User: How does a small protein grip a site that mixes exposed backbone, greasy side chains and charges? The target is UPF0125 protein CK424_03755 from Legionellaceae: MQKNTSELFCDLVYVPAGASPLVYSIPWSPQTTVADILNTSKIQQTHPETDTLAVGIFGRCVQRDTPVKPGDRIELYRPLLIDPKEKRRQIAKHK

The starting minibinder is: MSKLKKAEKLAKKVEKLLKKKFPGKEITVNVEEEDVDLDEIIFNLELLAEEIEKGEFNSDKPGAPAIYGEDGKPLIWISILQ

Here is the predicted structure of the unmutated complex.
Amino acid sequence: MQKNTSELFCDLVYVPAGASPLVYSIPWSPQTTVADILNTSKIQQTHPETDTLAVGIFGRCVQRDTPVKPGDRIELYRPLLIDPKEKRRQIAKHK
Amino acid sequence: MSKLKKAEKLAKKVEKLLKKKFPGKEITVNVEEEDVDLDEIIFNLELLAEEIEKGEFNSDKPGAPAIYGEDGKPLIWISILQ
């Protein structure tokens, strides 16, 4: 028997535009990566747009092959509605 | 003032504005520093600050929004969660 800690979990959080937060509590095991958390959550099935989004752990952007620790909160970063290319063009012209 | 220092000040300004808009929320504003055009970062931070000040910020829900560059690299990412 290999219990020398409480059951361990990671949280995955995604807030789609205009929607309530989606929060998943995923059991953690050694060698779990961000990709494993995403796959276990099945979020790509319900929100396929998440397949290309940046991911982070406590505000630090990471790669999907990054190992996670127990208690990590993985965030998927939804695109903001601002178009920086168009807004940059408009601000530059106004000056 | 250096562009990096200006970007850092603007990021703090955006963070303060968001804390007023979403009181009691955990707010972190992060800026990509590796292989980026600091002028683009400054532009987007100034735009964000202006939109928040005018009440035009288009997210009416907290969350984790980000501004992405044309190559899909995140440039500015914000955690607005409780």

Reply: It has to replace the water around polar groups with hydrogen-bond partners while fitting closely against the nonpolar ones. All structures and binding effects here are computed, not measured. At the start, binder Ala64 and Ala66 pair backbone to backbone with the target around Arg78 and Leu80. The binder's third strand lies near target Gly59 and Glu75, and its second helix meets target Ile82 and the helix beyond.

User: Is A64S predicted to weaken or strengthen binding?

Reply: Neither; it stays about steady. Serine keeps alanine's packing on target Tyr77 and backbone bond with Arg78, and adds a hydrogen bond to Glu75. Elsewhere, binder Phe43 leaves target Pro84. The new bond may only repay the cost of taking a hydroxyl out of water. The starting design remains the running best.

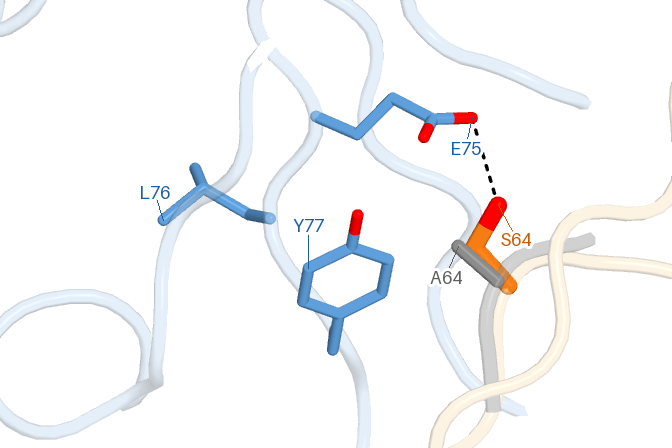
Binder A64S near target Glu75, Leu76 and Tyr77, with the old side chain gray, the new one orange and target residues blue. In every panel, a dashed line is a polar contact in that particular model; only those that persist from model to model count as bonds in the text.

User: What does G63A do to the predicted affinity?

Reply: It lowers it, so glycine stays. This loop residue only grazes target Val15, and with alanine the complex has no reliable pose. Glycine allows backbone angles that other residues resist, which this loop may need.

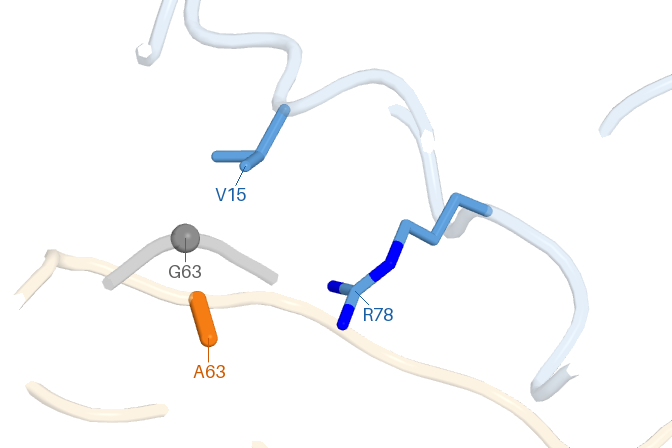
Binder G63A beside target Val15 and Arg78.

User: How does the variant with E51I, P62L and W77F fare against the running best?

Reply: It is predicted to fare far better, and becomes the running best. In the binder's second helix, Ile51 replaces a charged glutamate against target Ile82, a more natural hydrophobic match. In the loop, Pro62 only brushed target Val15, whereas Leu62 makes a backbone hydrogen bond to Arg78, plausibly using the amide hydrogen that proline lacks. On the third strand, Phe77 gives up tryptophan's bond to the target Gly59 backbone but still packs on Cys61 and Tyr77.

The pose also shifts. Binder Phe43 moves from target Pro84 and Arg88 to Gln90, binder Glu46 and Leu47 reach target His94 and Glu86 respectively, and binder Phe57 leaves target Leu80. No single substitution can take the credit.

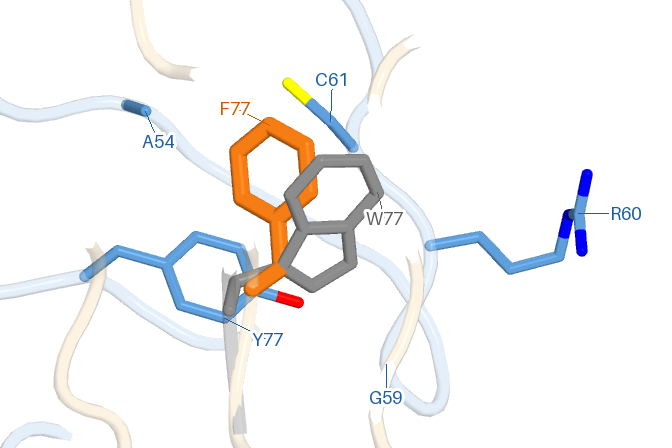
Binder W77F among target Ala54, Gly59, Arg60, Cys61 and Tyr77.

User: In the model, do E46Y, A66L and L81I together tighten or loosen the complex?

Reply: They loosen it greatly and are dropped. Beforehand, binder Glu46 hydrogen-bonds to target His94, binder Ala66 pairs with the target backbone, and binder Leu81 rests on target Arg73 and Glu75. The variant has no dependable pose, so its contacts cannot show which change is responsible.

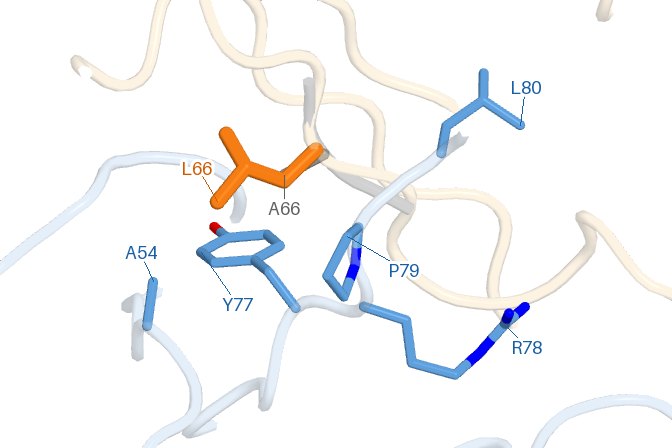
Binder A66L near target Ala54, Tyr77, Arg78, Pro79 and Leu80.

User: Does I51Q weaken or strengthen predicted binding?

Reply: It weakens it sharply. Isoleucine packs against target Ile82, while glutamine scarcely reaches it. Binder Glu46 also loses its bond to target His94, and binder Glu50 its salt bridge to target Lys93. This suggests that a hydrophobic contact here helps seat the helix, and Ile51 stays.

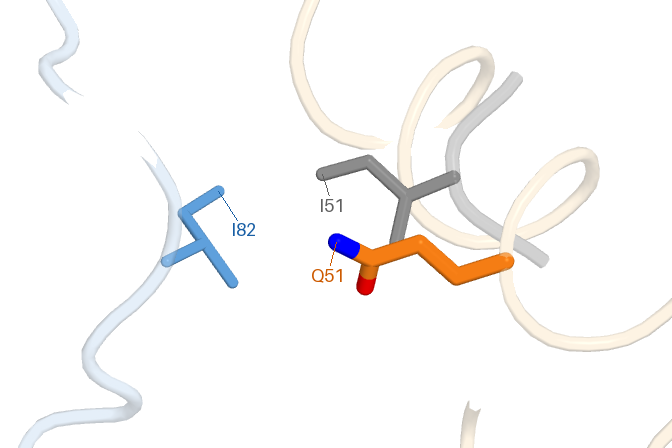
Binder I51Q next to target Ile82.

User: What happens to the computed affinity with A66Y?

Reply: It falls steeply, and no trustworthy pose emerges. Binder Ala66, on the second strand, sits against target Tyr77 while its backbone bonds with Arg78 and Leu80. A large ring probably cannot fit without prying the chains apart, which could also explain the result with leucine. Alanine is kept.

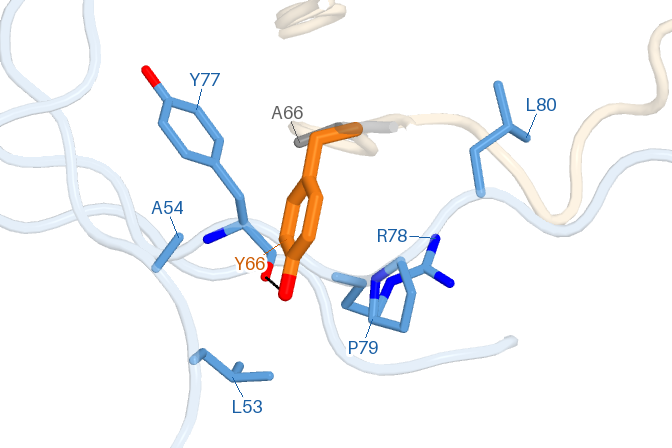
Binder A66Y among target Leu53, Ala54, Tyr77, Arg78, Pro79 and Leu80.

User: How does L81I alone compare with the running best?

Reply: It fares far worse in the prediction. Leucine, on the binder's third strand, packs on target Arg73 and Glu75; isoleucine hardly meets either. Binder Glu26 loses its salt bridge to Arg73 and binder Asp60 its backbone bond to target Arg78, although binder Phe57 regains target Leu80. Isoleucine branches closer to the backbone, so shape seems to matter as well as greasiness. Leucine stays.

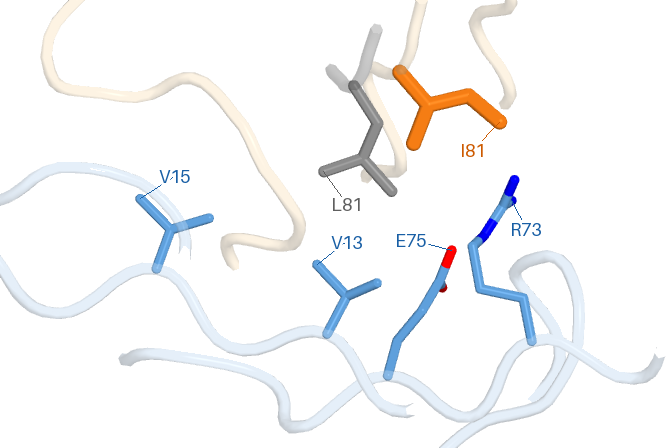
Binder L81I near target Val13, Val15, Arg73 and Glu75.

User: Do L47I, K54F and G63A tighten or loosen the modelled complex?

Reply: They loosen it and are not kept. In the binder helix, Ile47 retains leucine's contacts with target Ile82 and Gln90 but loses Glu86 and Lys87. Phe54 finds no lasting partner, giving up lysine's salt bridge to target Glu86 along with its unfavorable closeness to Arg89. Ala63 only skims the target, and the binder's Glu26 salt bridge and Asp60 backbone bond vanish. Any of these substitutions could contribute.

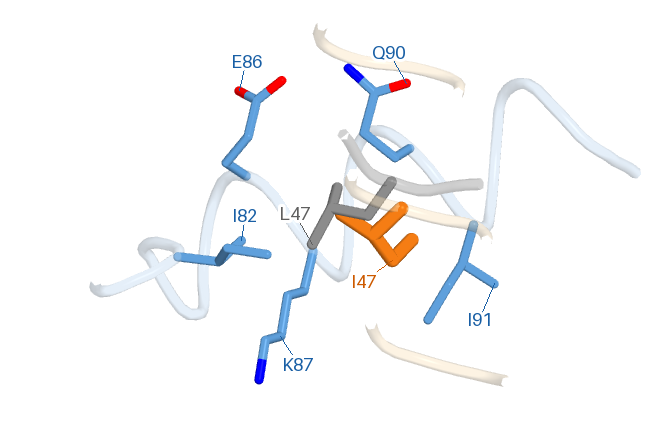
Binder L47I against target Ile82, Glu86, Lys87, Gln90 and Ile91.

User: Is binding expected to weaken or strengthen with A64S, S79P and L81I?

Reply: It should weaken greatly, so the running best stands. Binder Ser64 keeps the backbone bond with target Arg78 but stops packing on Tyr77. Binder Pro79 trades serine's hydrogen bond to target Glu75 for contact with Gly59. Binder Ile81 reaches target Arg73 but not Glu75, and the Glu26 salt bridge goes again. Proline generally suits strands poorly, but L81I alone already carries a large penalty.

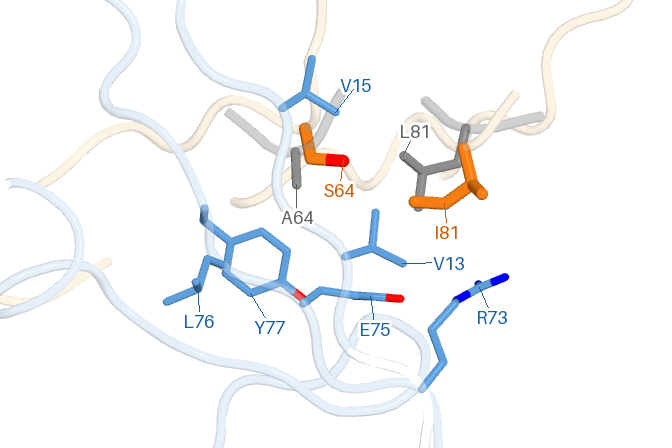
Binder A64S and L81I near target Val13, Val15, Arg73, Glu75, Leu76 and Tyr77.

User: What does F43S do to the modelled affinity?

Reply: Nothing meaningful. The binder's phenylalanine lies against Gln90, Ile91 and His94 of the target helix, whereas serine just brushes Gln90. The contacts do not explain why losing the ring costs so little; perhaps this patch contributes little. With no gain, Phe43 stays.

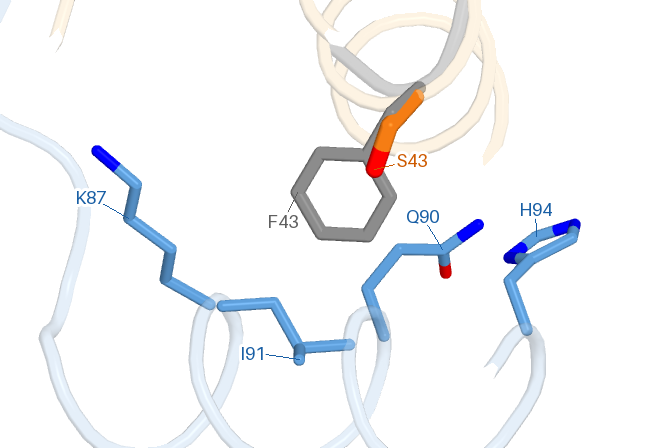
Binder F43S beside target Lys87, Gln90, Ile91 and His94.

User: How does the F77Y variant fare?

Reply: Worse than the running best, by prediction, so phenylalanine remains. Both rings pack on target Cys61 and Tyr77, so the contacts offer no explanation. The added hydroxyl may be partly buried without a partner.

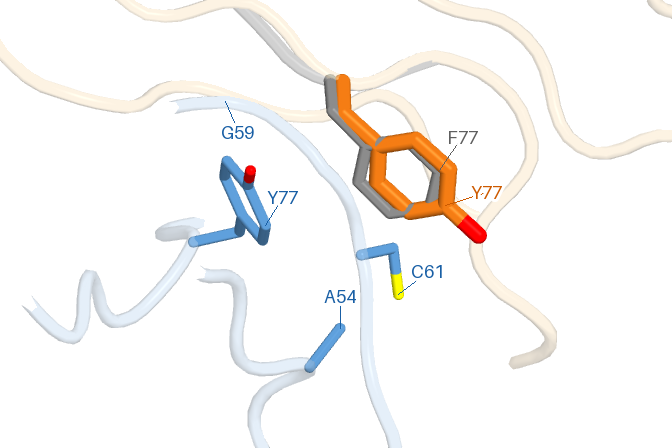
Binder F77Y among target Ala54, Gly59, Cys61 and Tyr77.

User: In the model, does A64M tighten or loosen the complex?

Reply: It loosens it. Methionine keeps alanine's contacts and adds target Val13, Tyr14 and Glu75. However, binder Ser79 and Leu81 both lose their hold on Glu75. The long side chain seems to crowd out its neighbors, whereas the small serine was tolerated earlier. Ala64 is retained.

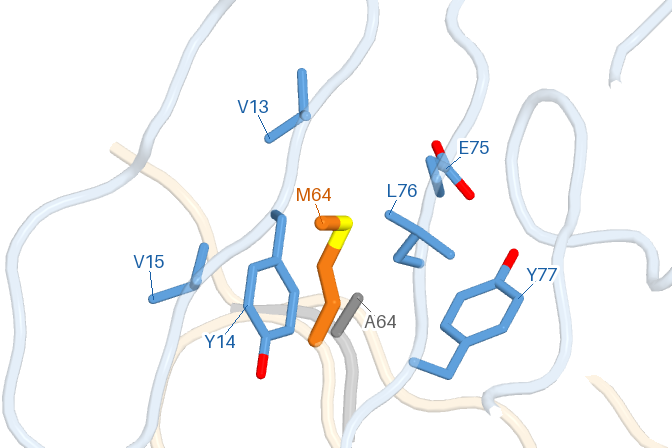
Binder A64M near target Val13, Tyr14, Val15, Glu75, Leu76 and Tyr77.

User: Do L48A, E56M and K61A weaken or strengthen computed binding?

Reply: They weaken it greatly and are discarded. Binder Ala48 loses leucine's light touch on target Leu80. Binder Met56 replaces a like-charge encounter with target Glu86 by packing, which looks helpful. Binder Ala61, though, loses lysine's packing on Leu80 and its backbone bond to target Arg78. Binder Leu47 also leaves Glu86, and Ser79 loses its bond to Glu75. Thinner cover around Leu80 is a plausible cause, but no change is isolated.

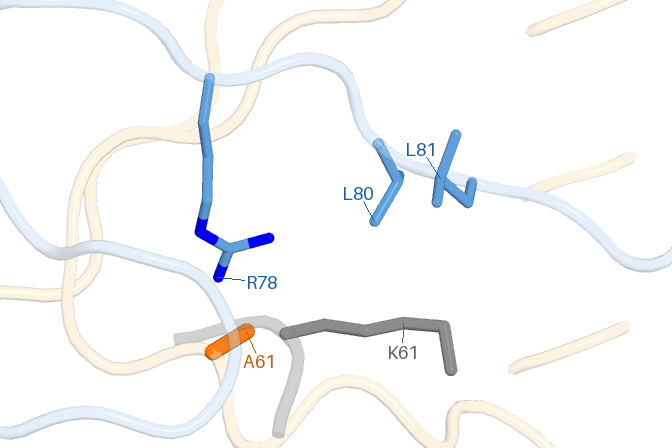
Binder K61A beside target Arg78, Leu80 and Leu81.

User: What do E46D, G63I and S79Q do to the predicted affinity?

Reply: They lower it steeply, and none is kept. The shorter binder Asp46 no longer reaches target His94. Binder Ile63 gains packing on target Val15 and Pro21, and binder Gln79 swaps the bond to target Glu75 for bonds to Arg73 and the Gly59 backbone. Meanwhile, binder Glu26 loses its salt bridge, and binder Asp60 and Lys61 lose their backbone bonds to target Arg78. Replacing glycine may distort the loop enough to outweigh the new contacts.

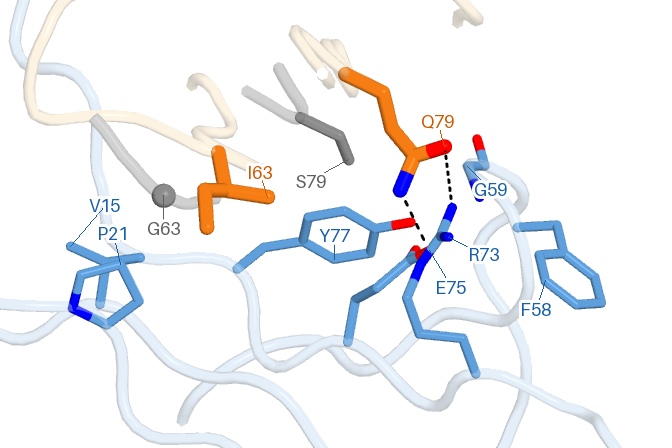
Binder S79Q and G63I near target Val15, Pro21, Phe58, Gly59, Arg73, Glu75 and Tyr77.

User: How does S79L fare against the running best?

Reply: It is predicted to fare better, and becomes the new running best. Serine's hydrogen bond to target Glu75 gives way to leucine packing on both Gly59 and Glu75, while binder Leu81 loses its own Glu75 contact. Even glutamate has a nonpolar stem, and covering it and the neighboring glycine may be worth more than the bond.

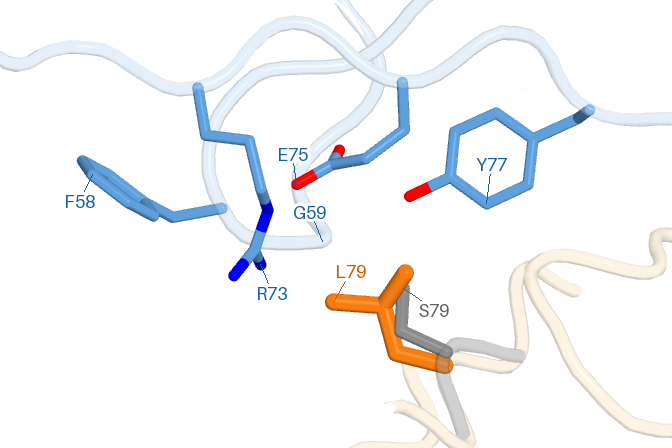
Binder S79L among target Phe58, Gly59, Arg73, Glu75 and Tyr77.

User: Do E33K, I51Q and L79S tighten or loosen the modelled complex?

Reply: They loosen it greatly and are dropped. Binder loop position 33 has no stable target contact with either charge. Binder Gln51 merely grazes target Ile82, Asp83 and Glu86. Binder Ser79 trades leucine's packing for the bond to target Glu75, and the Glu26 salt bridge disappears. Giving up two hydrophobic contacts is the likely cost.

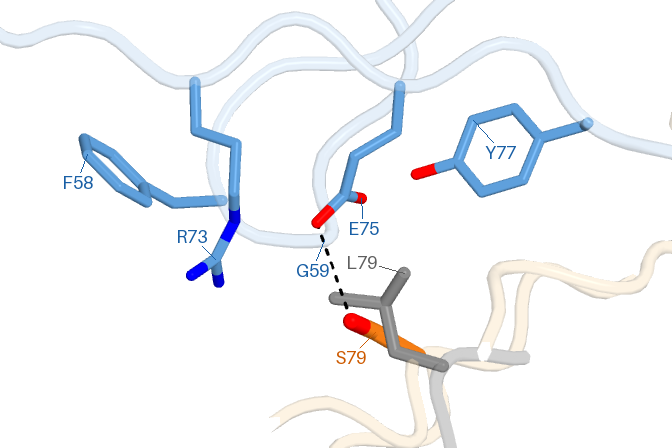
Binder L79S beside target Phe58, Gly59, Arg73, Glu75 and Tyr77.

User: With Leu79 in place, does I51Q alone weaken or strengthen predicted binding?

Reply: It weakens it, plainly though less severely than before. Isoleucine's packing on target Ile82 again dwindles to glancing contact, here with Ile82 and Glu86. The preference holds in both backgrounds, so Ile51 stays.

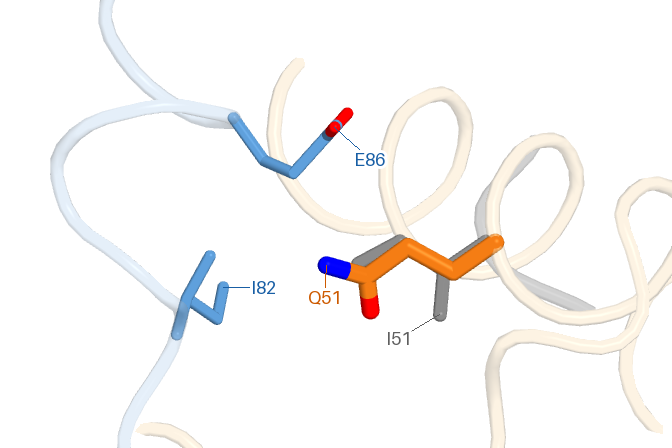
Binder I51Q near target Ile82 and Glu86.

User: What do E33K, P65A and L79S do to the computed affinity?

Reply: It holds about steady, and the running best is unchanged. Binder Lys33 again has no lasting contact. On the second strand, Ala65 packs on target Arg78 where proline packed on Leu80. Binder Ser79 only skims target Gly59, Glu75 and Tyr77, while binder Ala64 gains Glu75. Binder Asp60 and Lys61 lose their backbone bonds to Arg78, and Lys61 leaves Leu80. The contacts do not explain the even result, which cautions against treating Leu79 or those loop bonds as indispensable.

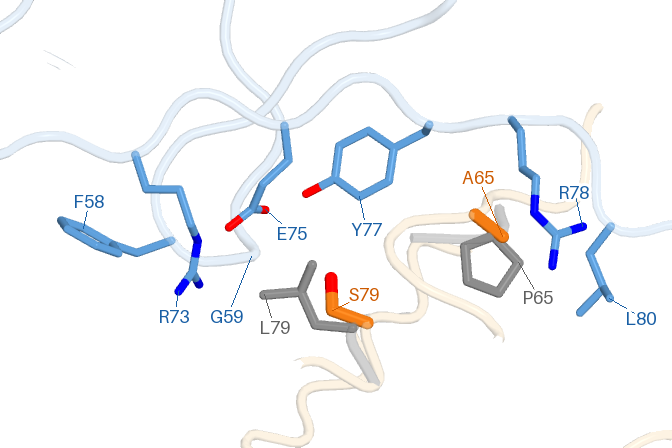
Binder L79S and P65A near target Phe58, Gly59, Arg73, Glu75, Tyr77, Arg78 and Leu80.

User: Which design is best overall?

Reply: The one carrying E51I, P62L, W77F and S79L. It is predicted to bind far better than the start, with a confidently modelled interface: MSKLKKAEKLAKKVEKLLKKKFPGKEITVNVEEEDVDLDEIIFNLELLAEIIEKGEFNSDKLGAPAIYGEDGKPLIFILILQ

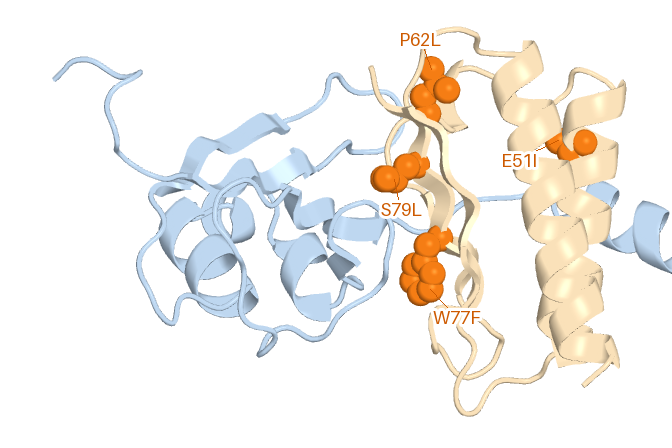
The whole final complex, with the target pale blue, the binder pale orange and side chains that differ from the start as orange spheres.

User: What does this target want from a binder?

Reply: The predictions favor close backbone pairing with target Arg78 and Leu80, supported by small binder residues at 64 and 66 and glycine at 63. Around that core, they favor well-shaped hydrophobic side chains: binder Ile51 on target Ile82, Phe77 on target Cys61 and Tyr77, Leu81 on target Arg73 and, less decisively, Leu79 on target Gly59 and Glu75.

Binder Leu47, Lys61 and Leu62 belong to the favored interface too, though none is tested alone. The salt bridge from binder Glu26 to target Arg73 looks worth preserving, since several weaker variants lose it, while the ring at 43 appears optional.

The predictions argue against bulk at 64 or 66, replacing Gly63, glutamine at 51, tyrosine at 77 and isoleucine at 81. They also discourage adding contacts that displace a neighbor's existing fit.